# Nanobody swaps against ribosomal protein bS20

A glutamate on a helix of bS20, a protein of the bacterial small ribosomal subunit, was the most distinctive residue of this site, offering a negative charge beside a hydrophobic patch. The binder was a 120-residue nanobody, numbered here sequentially along the chain rather than by an antibody scheme.

Target sequence: MANHKSAKKRAKQNEVRRMRNRSIKSQIKTAITRLRSIVEKEPEAAGKALQETTAVIDKAAKKGVLHRNTASRKVSRLAQMINKVSA

Starting nanobody: QVQLVESGGGLVQAGGSLRLSCAASGSTFSIRSMGWYRQAPGKQREVVATSRSDGSPFYADSVKGRFTISRDNDKNTVDLQMNNLKPEDTADYYCRALTRLSDGDYVAYWGQGTQVTVSS

The predicted pose of the binder on its target:
Amino acid sequence: MANHKSAKKRAKQNEVRRMRNRSIKSQIKTAITRLRSIVEKEPEAAGKALQETTAVIDKAAKKGVLHRNTASRKVSRLAQMINKVSA
Amino acid sequence: QVQLVESGGGLVQAGGSLRLSCAASGSTFSIRSMGWYRQAPGKQREVVATSRSDGSPFYADSVKGRFTISRDNDKNTVDLQMNNLKPEDTADYYCRALTRLSDGDYVAYWGQGTQVTVSS
């Protein structure tokens, strides 16, 4: 029979993974907020800021925190916003 | 919608000065920043100077100390005083207004451009 120690270990591992994923999603939100602030306050730096934010999102996808399609859609929408301010 | 009209370009000798002016009209209440960009033949458009939303200026390294940006929010104008002009400053100069829409998105508006030619 599965023992109590094996179930307890699995529950702790799930909790750690859940906390890591929440932290990475928070980092993405922070990066996007920073990008929008840079567009408003320092528009000349928007292109570099997009590259940095894209890297954060792509890294989260590589870690499995975001599905690759979700990450691609987020990056595309941010790039479209930057294109509107650069065009 | 915002419309931008540049003026002040022309032909000038190296070491000379020009003042570019840009007047914004339309939905000017949405303008967050204004600035000047330039594009030389065969090159990509590059930032020259920006009057940021907090009023602080930004200058590209190639123009620091020679160019001065000034903005008049009451008249919705942005000017670029260009001193000690060099042949490498030759380009089409474009006024840009960054606007913030009611949904929080941003859109840039561009003028038609004004040509600056600096002869040696």

All structures and binding changes were computed predictions, and none was measured. Each variant was built on the best design so far, the incumbent, and compared with it. Swaps always refer to the binder.

In the starting model, the binder's Arg32 (CDR1), Ser53 (CDR2) and Tyr106 (CDR3) converged on that glutamate, the target's Glu40. CDR2 also covered target residues Lys41 to Glu44, while CDR3 and framework Trp110 met the target's C-terminal end, Lys84 to Ala87.

## S53E + R96L

Ser53 and CDR3's Arg96 hydrogen-bonded to the target backbone at Glu40 and Val85, respectively. Swapping both was predicted to disfavor binding. The variant had no reliable pose. Leucine's side chain cannot hydrogen-bond, and the new glutamate may have repelled Glu40, but the effects could not be separated.

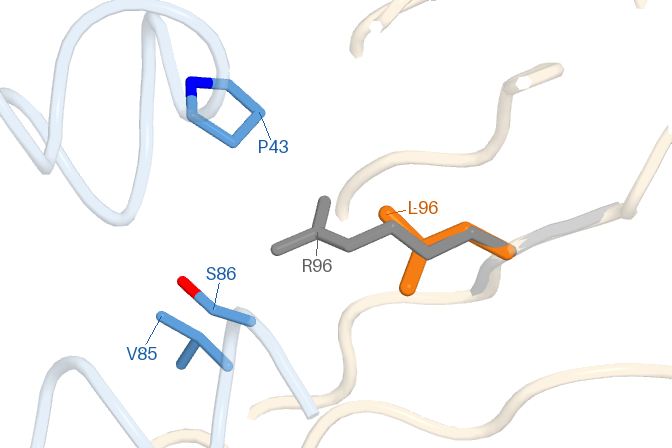
R96L overlaid on the earlier pose near target Pro43, Val85 and Ser86, with the old side chain gray, the new one orange and target residues blue. Dashes in these pictures mark polar contacts in a single prediction; the text counts only contacts that most of the models share.

## S53I + Y106R

Ser53 bonded to the backbone of target Glu40, while Tyr106 lay against Val39, Glu40 and Val85 and hydrogen-bonded to Glu40. The predicted call was reduced binding. No dependable pose emerged. Isoleucine lacks serine's hydroxyl, and arginine plausibly made a poor cover for two valines.

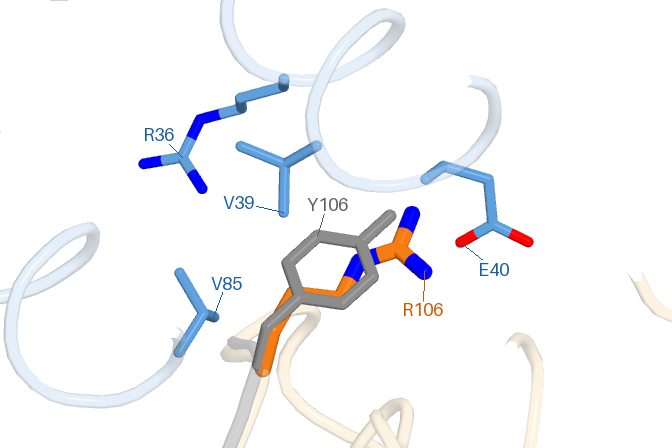
Y106R overlaid on the earlier pose near target Arg36, Val39, Glu40 and Val85.

## R32Y

Arg32 rested on the target's Glu40 and formed a salt bridge with it. R32Y was expected to lower affinity. The placement of the binder became uncertain. Since this swap came alone, it suggested that the charge pair helped to anchor the nanobody and that a neutral ring could not replace it.

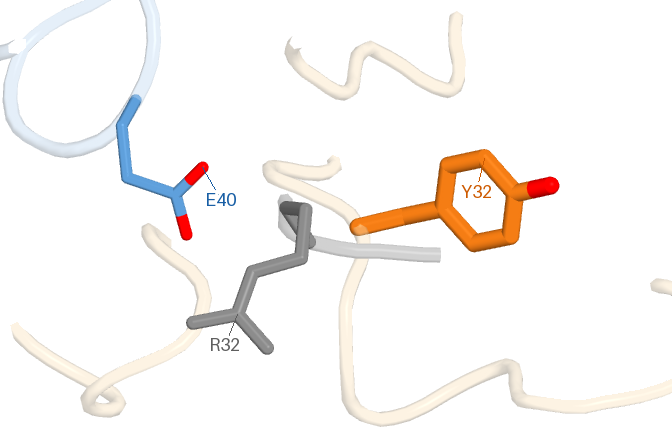
R32Y overlaid on the earlier pose near target Glu40.

## V107P

Val107 in CDR3 only grazed the target's Lys84 and Val85. Relative to the incumbent, V107P probably bound worse in the model. It gave no trustworthy pose, which such faint contacts did not explain. Proline restricts the backbone and removes an amide hydrogen, so it may have distorted the loop beside Tyr106.

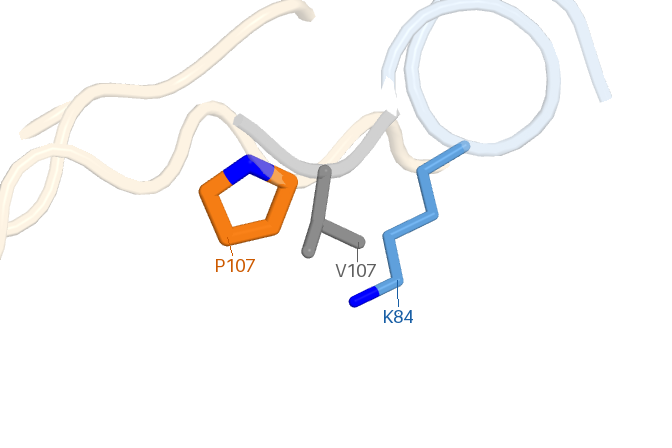
V107P near target Lys84.

## F58I + Y106H

Phe58 in CDR2 leaned on the target's Glu44, and Tyr106 spanned Val39, Glu40 and Val85. With the incumbent as baseline, the pair lowered predicted affinity. The complex was too uncertain to read. Histidine is shorter and more polar than tyrosine and may have covered the valines less well, though F58I could also have contributed.

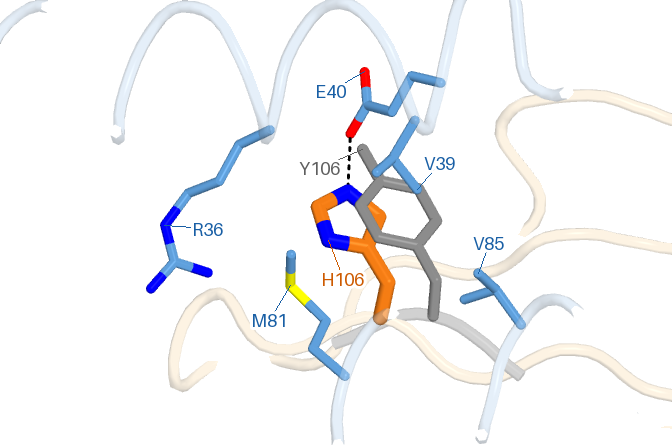
Y106H near target Arg36, Val39, Glu40, Met81 and Val85.

## F58N

This swap changed only Phe58, the ring against target Glu44. It yielded a binder predicted to grip far more firmly, and F58N became the incumbent.

Asn58 settled against the target's Lys41, and the whole pose shifted. Binder Ser33 gained a hydrogen bond to the Glu40 backbone, while framework Tyr37 and Val47 reached Ala87 and Pro43. Arg52 traded its salt bridge with Glu44 for one with Glu40, Ser53 lost its backbone bond, and Leu98 left Pro43. A small polar side chain probably suited this charged stretch better than a bulky ring and let the nanobody reseat.

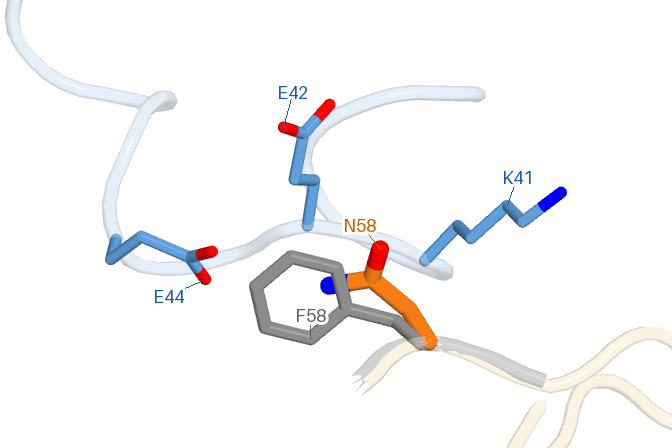
F58N near target Lys41, Glu42 and Glu44, with the old binder overlaid on the new pose.

## R52M + R96D

Arg52 in CDR2 now lay along the target's Glu40 and Lys41, bridging to the former, and Arg96 still bonded to the Val85 backbone. The two swaps were predicted to strongly disfavor binding. No credible pose remained. Methionine cannot form a salt bridge and aspartate cannot donate a hydrogen bond to a carbonyl, so either loss could have been responsible.

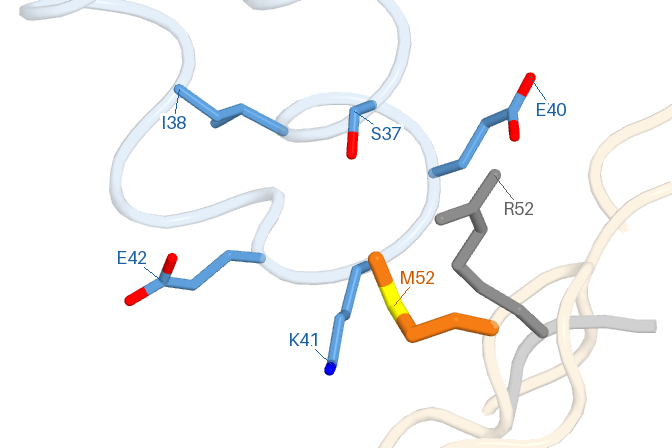
R52M overlaid on the earlier pose near target Ser37, Glu40 and Lys41.

## G104R

Gly104 in CDR3 hydrogen-bonded through its backbone to the target's Arg36. For G104R, the predicted call was sharply reduced binding. That bond disappeared, and the new arginine ended up close to target Lys74. A long, positive side chain was probably both crowded and repelled on this basic surface.

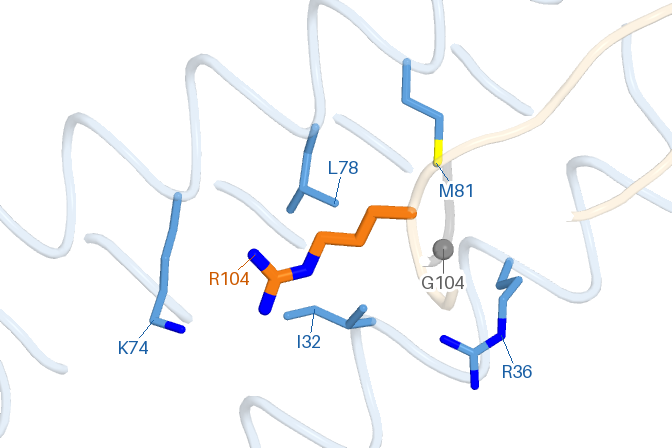
G104R near target Ile32, Arg36, Lys74, Leu78 and Met81.

## S56Q + A108G

Ser56 in CDR2 brushed the target's Lys41, and Ala108 in CDR3 had no persistent contact in this pose. The pair was expected to lower affinity greatly. Gln56 still only brushed Lys41, Gly108 made no lasting contact, and binder Tyr37 lost Ala87. These small changes hardly explained the drop, although glycine may have loosened CDR3.

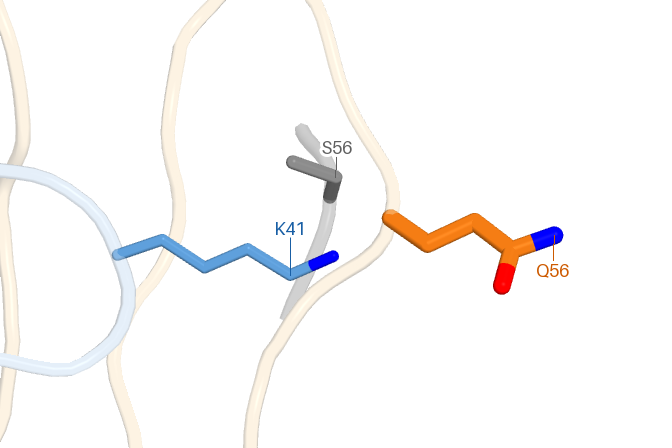
S56Q near target Lys41.

## L98K + D105E

In CDR3, Leu98 nestled against the target's Val39, Glu40 and Val85, and Asp105 formed a salt bridge with Lys84. In the model, this variant probably bound much worse than the incumbent. Its pose was unresolved. Lysine would bring a charge to a hydrophobic patch, and the longer glutamate might misalign the bridge, but neither was tested alone.

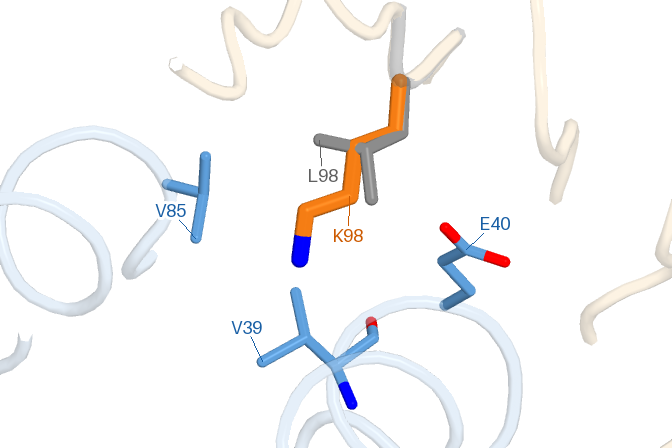
L98K overlaid on the earlier pose near target Val39, Glu40 and Val85.

## A108V

Ala108 sat near the target's C-terminal helix without touching it consistently. A108V kept predicted affinity about at baseline, and the incumbent stayed. Val108 reached target Val85 and binder Arg100 met Arg36, but Val47 lost Pro43 and Trp110 lost Ala87. The gains and losses apparently cancelled.

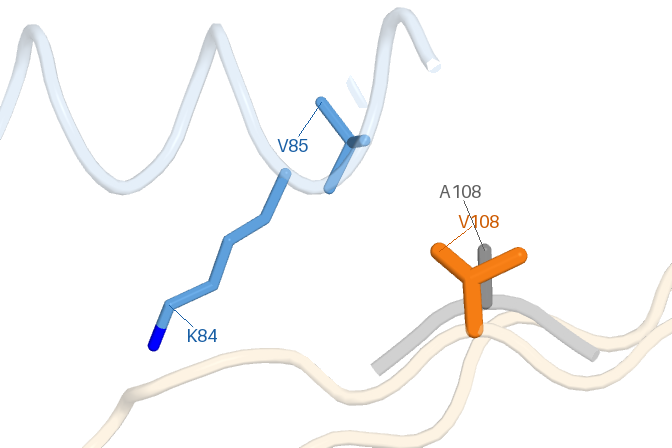
A108V near target Lys84 and Val85.

## V107D + A108V

Neither Val107 nor Ala108 had a stable target contact in the incumbent. Changing both yielded a binder predicted to grip more firmly, and it became the new incumbent.

Val108 packed against the target's Lys84 and Val85, Asp107 just grazed Lys84, and Tyr106 gained a backbone hydrogen bond to Lys84. Binder Tyr37 and Trp110 let go of Ala87, and Leu98 of Glu40. Because A108V alone had been neutral, Asp107 seemed to matter, by itself or together with the valine. Its negative charge may have drawn the loop toward the lysine, though no salt bridge appeared.

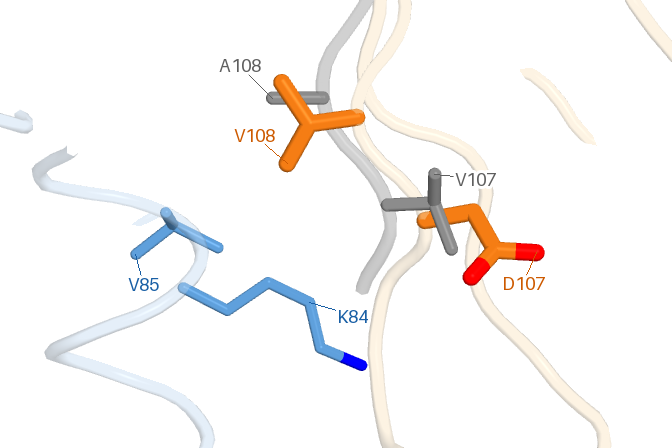
V107D + A108V near target Lys84 and Val85.

## S33D

Ser33 in CDR1 touched the target's Glu40 and hydrogen-bonded to its backbone. S33D was predicted to disfavor binding heavily. Asp33 held no contact, binder Val47 came off Pro43 and Glu44, and Thr50 lost its bond to the Lys41 backbone. A new salt bridge from Asp107 to Lys84 did not compensate. Replacing a hydrogen-bond donor with an acid beside Glu40 probably pushed this side of the interface away.

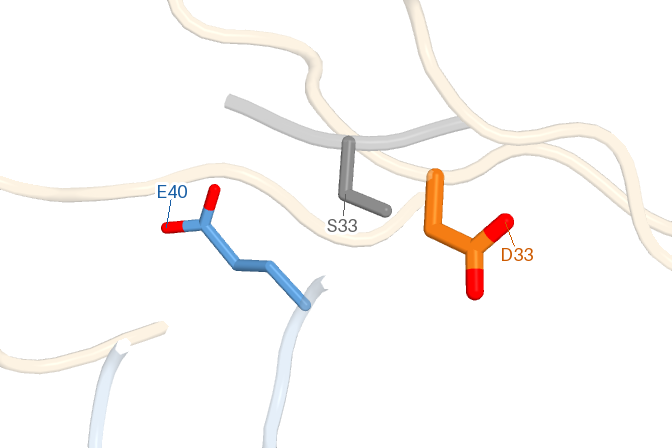
S33D near target Glu40.

## T50E

Thr50 in CDR2 bonded to the backbone of target Lys41 and sat against Pro43. The predicted call for T50E was much reduced binding. Glu50 scarcely reached Pro43, binder Ser33 lost Glu40, and Val47 lost Pro43, although Asp107 again bridged to Lys84. Glutamate was probably too long and too negative for a snug spot near the target's acidic residues.

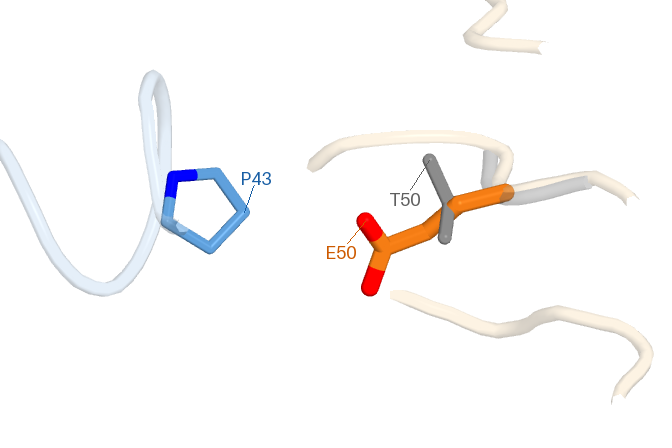
T50E near target Pro43, with the old binder overlaid on the new pose.

## L98F

Leu98 now rested on the target's Val39 alone. L98F was expected to lower affinity substantially. Phe98 actually touched more of the target, spanning Val39, Pro43 and Val85, but binder Val47 lost Pro43. The ring may have acted as a wedge, so more contact at one position did not mean a better overall fit.

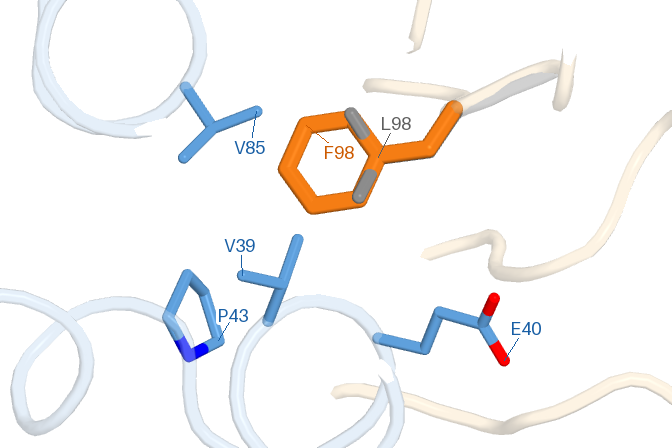
L98F near target Val39, Glu40, Pro43 and Val85.

## Y106R + V108I

Tyr106 by now covered the target's Arg36, Val39, Glu40, Met81 and Val85, with hydrogen bonds to Glu40 and Lys84. Val108 lay on Lys84 and Val85. Against the incumbent, the modelled variant probably bound far worse. It had no convincing pose. Arginine in a largely hydrophobic site next to Arg36 was the likelier cause, though the bulkier isoleucine could not be excluded.

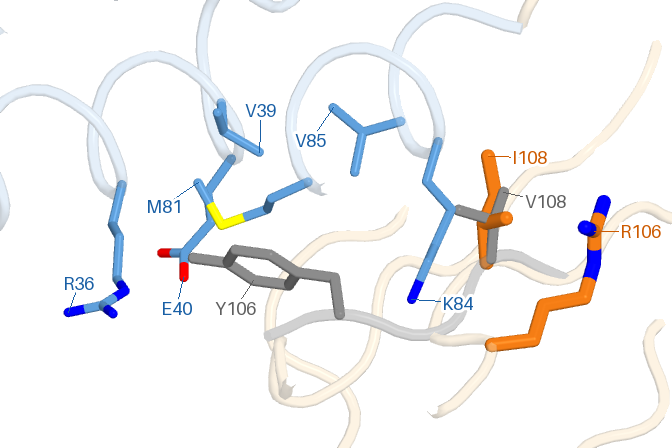
Y106R + V108I overlaid on the earlier pose near target Arg36, Val39, Glu40, Met81, Lys84 and Val85.

## R52K + G104S

Arg52 lay along the target's Ser37, Glu40 and Lys41, with a hydrogen bond to Ser37 and a salt bridge to Glu40. Gly104 bonded to Arg36. The pair left predicted affinity near baseline and was not carried forward.

Lys52 kept the Ser37 bond but not the bridge, and Ser104 lost the Arg36 bond, lightly touching Arg77, Leu78 and Met81 instead. Binder Arg100 also lost its bridge to Glu40. In exchange, Asp103 gained a backbone bond and a salt bridge to Arg36, and Asn58 bonded to Glu44. These mild swaps seemed to let the polar network rearrange at little cost.

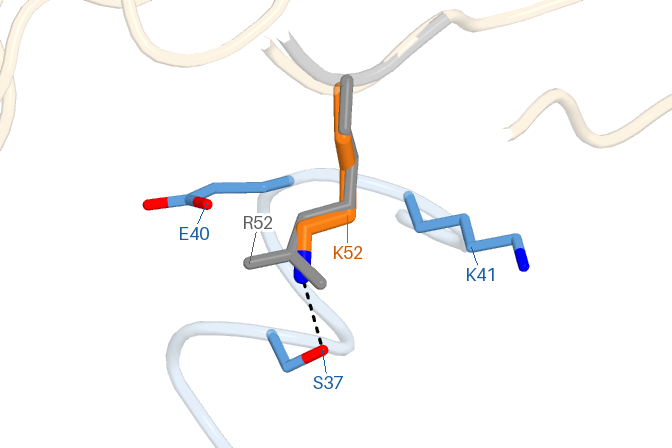
R52K near target Ser37, Glu40 and Lys41.

## Y106Q + V108Q

Tyr106 covered the target's patch around Val39, Met81 and Val85, with Val108 alongside on Lys84 and Val85. The double swap yielded a binder predicted to grip far less firmly. No pose could be assigned with confidence. Two flexible, polar side chains were probably poor substitutes for the hydrophobic surface of a ring and a valine.

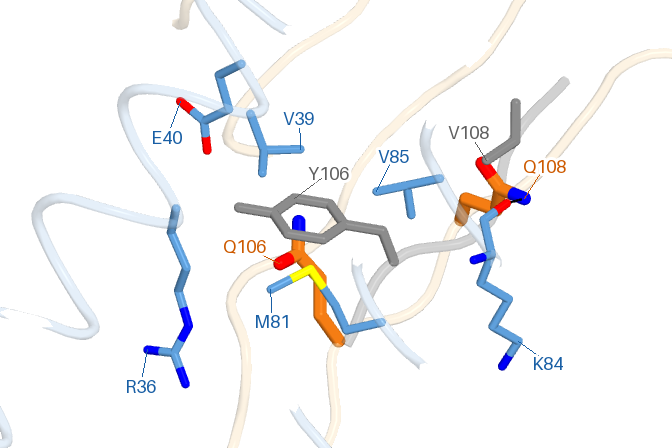
Y106Q + V108Q near target Arg36, Val39, Glu40, Met81, Lys84 and Val85.

## R100S

Arg100 in CDR3 formed a salt bridge with the target's Glu40 but also pressed against the like-charged Arg36. R100S had a roughly neutral predicted influence on binding, and the incumbent stayed. Ser100 made no regular contact, while binder Leu98 regained Glu40. Losing an attraction and a repulsion together may have evened out.

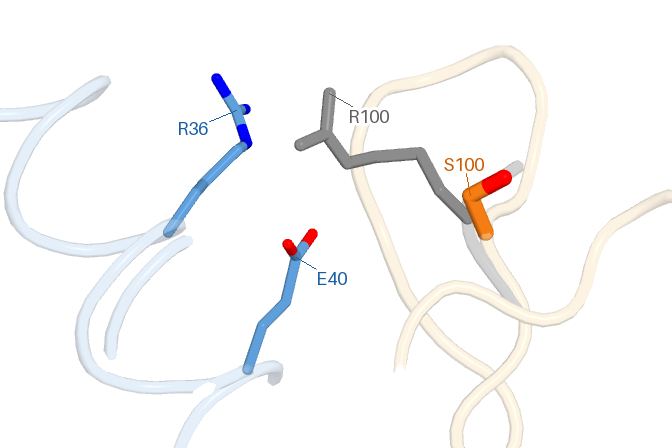
R100S near target Arg36 and Glu40.

## F58N + V107D + A108V

The best design overall carried these three swaps. Its predicted binding was far better than that of the start, and its modelled interface was moderately confident.

Final nanobody: QVQLVESGGGLVQAGGSLRLSCAASGSTFSIRSMGWYRQAPGKQREVVATSRSDGSPNYADSVKGRFTISRDNDKNTVDLQMNNLKPEDTADYYCRALTRLSDGDYDVYWGQGTQVTVSS

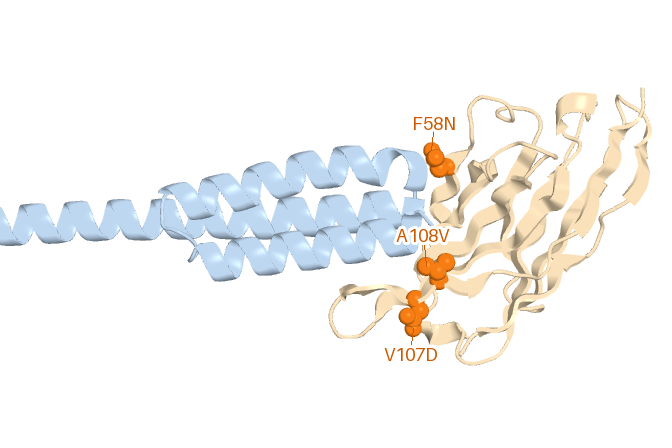
The whole final complex, with the target pale blue, the binder pale orange and side chains that differ from the start as orange spheres.

## What the target wanted from a binder

The predictions favored positive charge and hydrogen-bond donors around the target's Glu40 and Lys41: Arg32, a long basic residue at binder position 52, and small hydroxyl side chains at 33 and 50. Asparagine was preferred to phenylalanine at 58, while Arg100 was dispensable.

Over the target's Val39, Met81 and Val85, they favored tyrosine at binder position 106 and a moderately sized aliphatic residue at 98. Every variant that replaced Tyr106 or Arg96, the donor to the Val85 backbone, fared worse, though always with a second swap present. Near target Lys84, the preferred arrangement kept Asp105 and paired Asp107 with Val108.

The predictions disfavored acids at binder positions 33 and 50, a ring at 32 or 98, proline at 107, and arginine at 104, where the target's surface was already positive.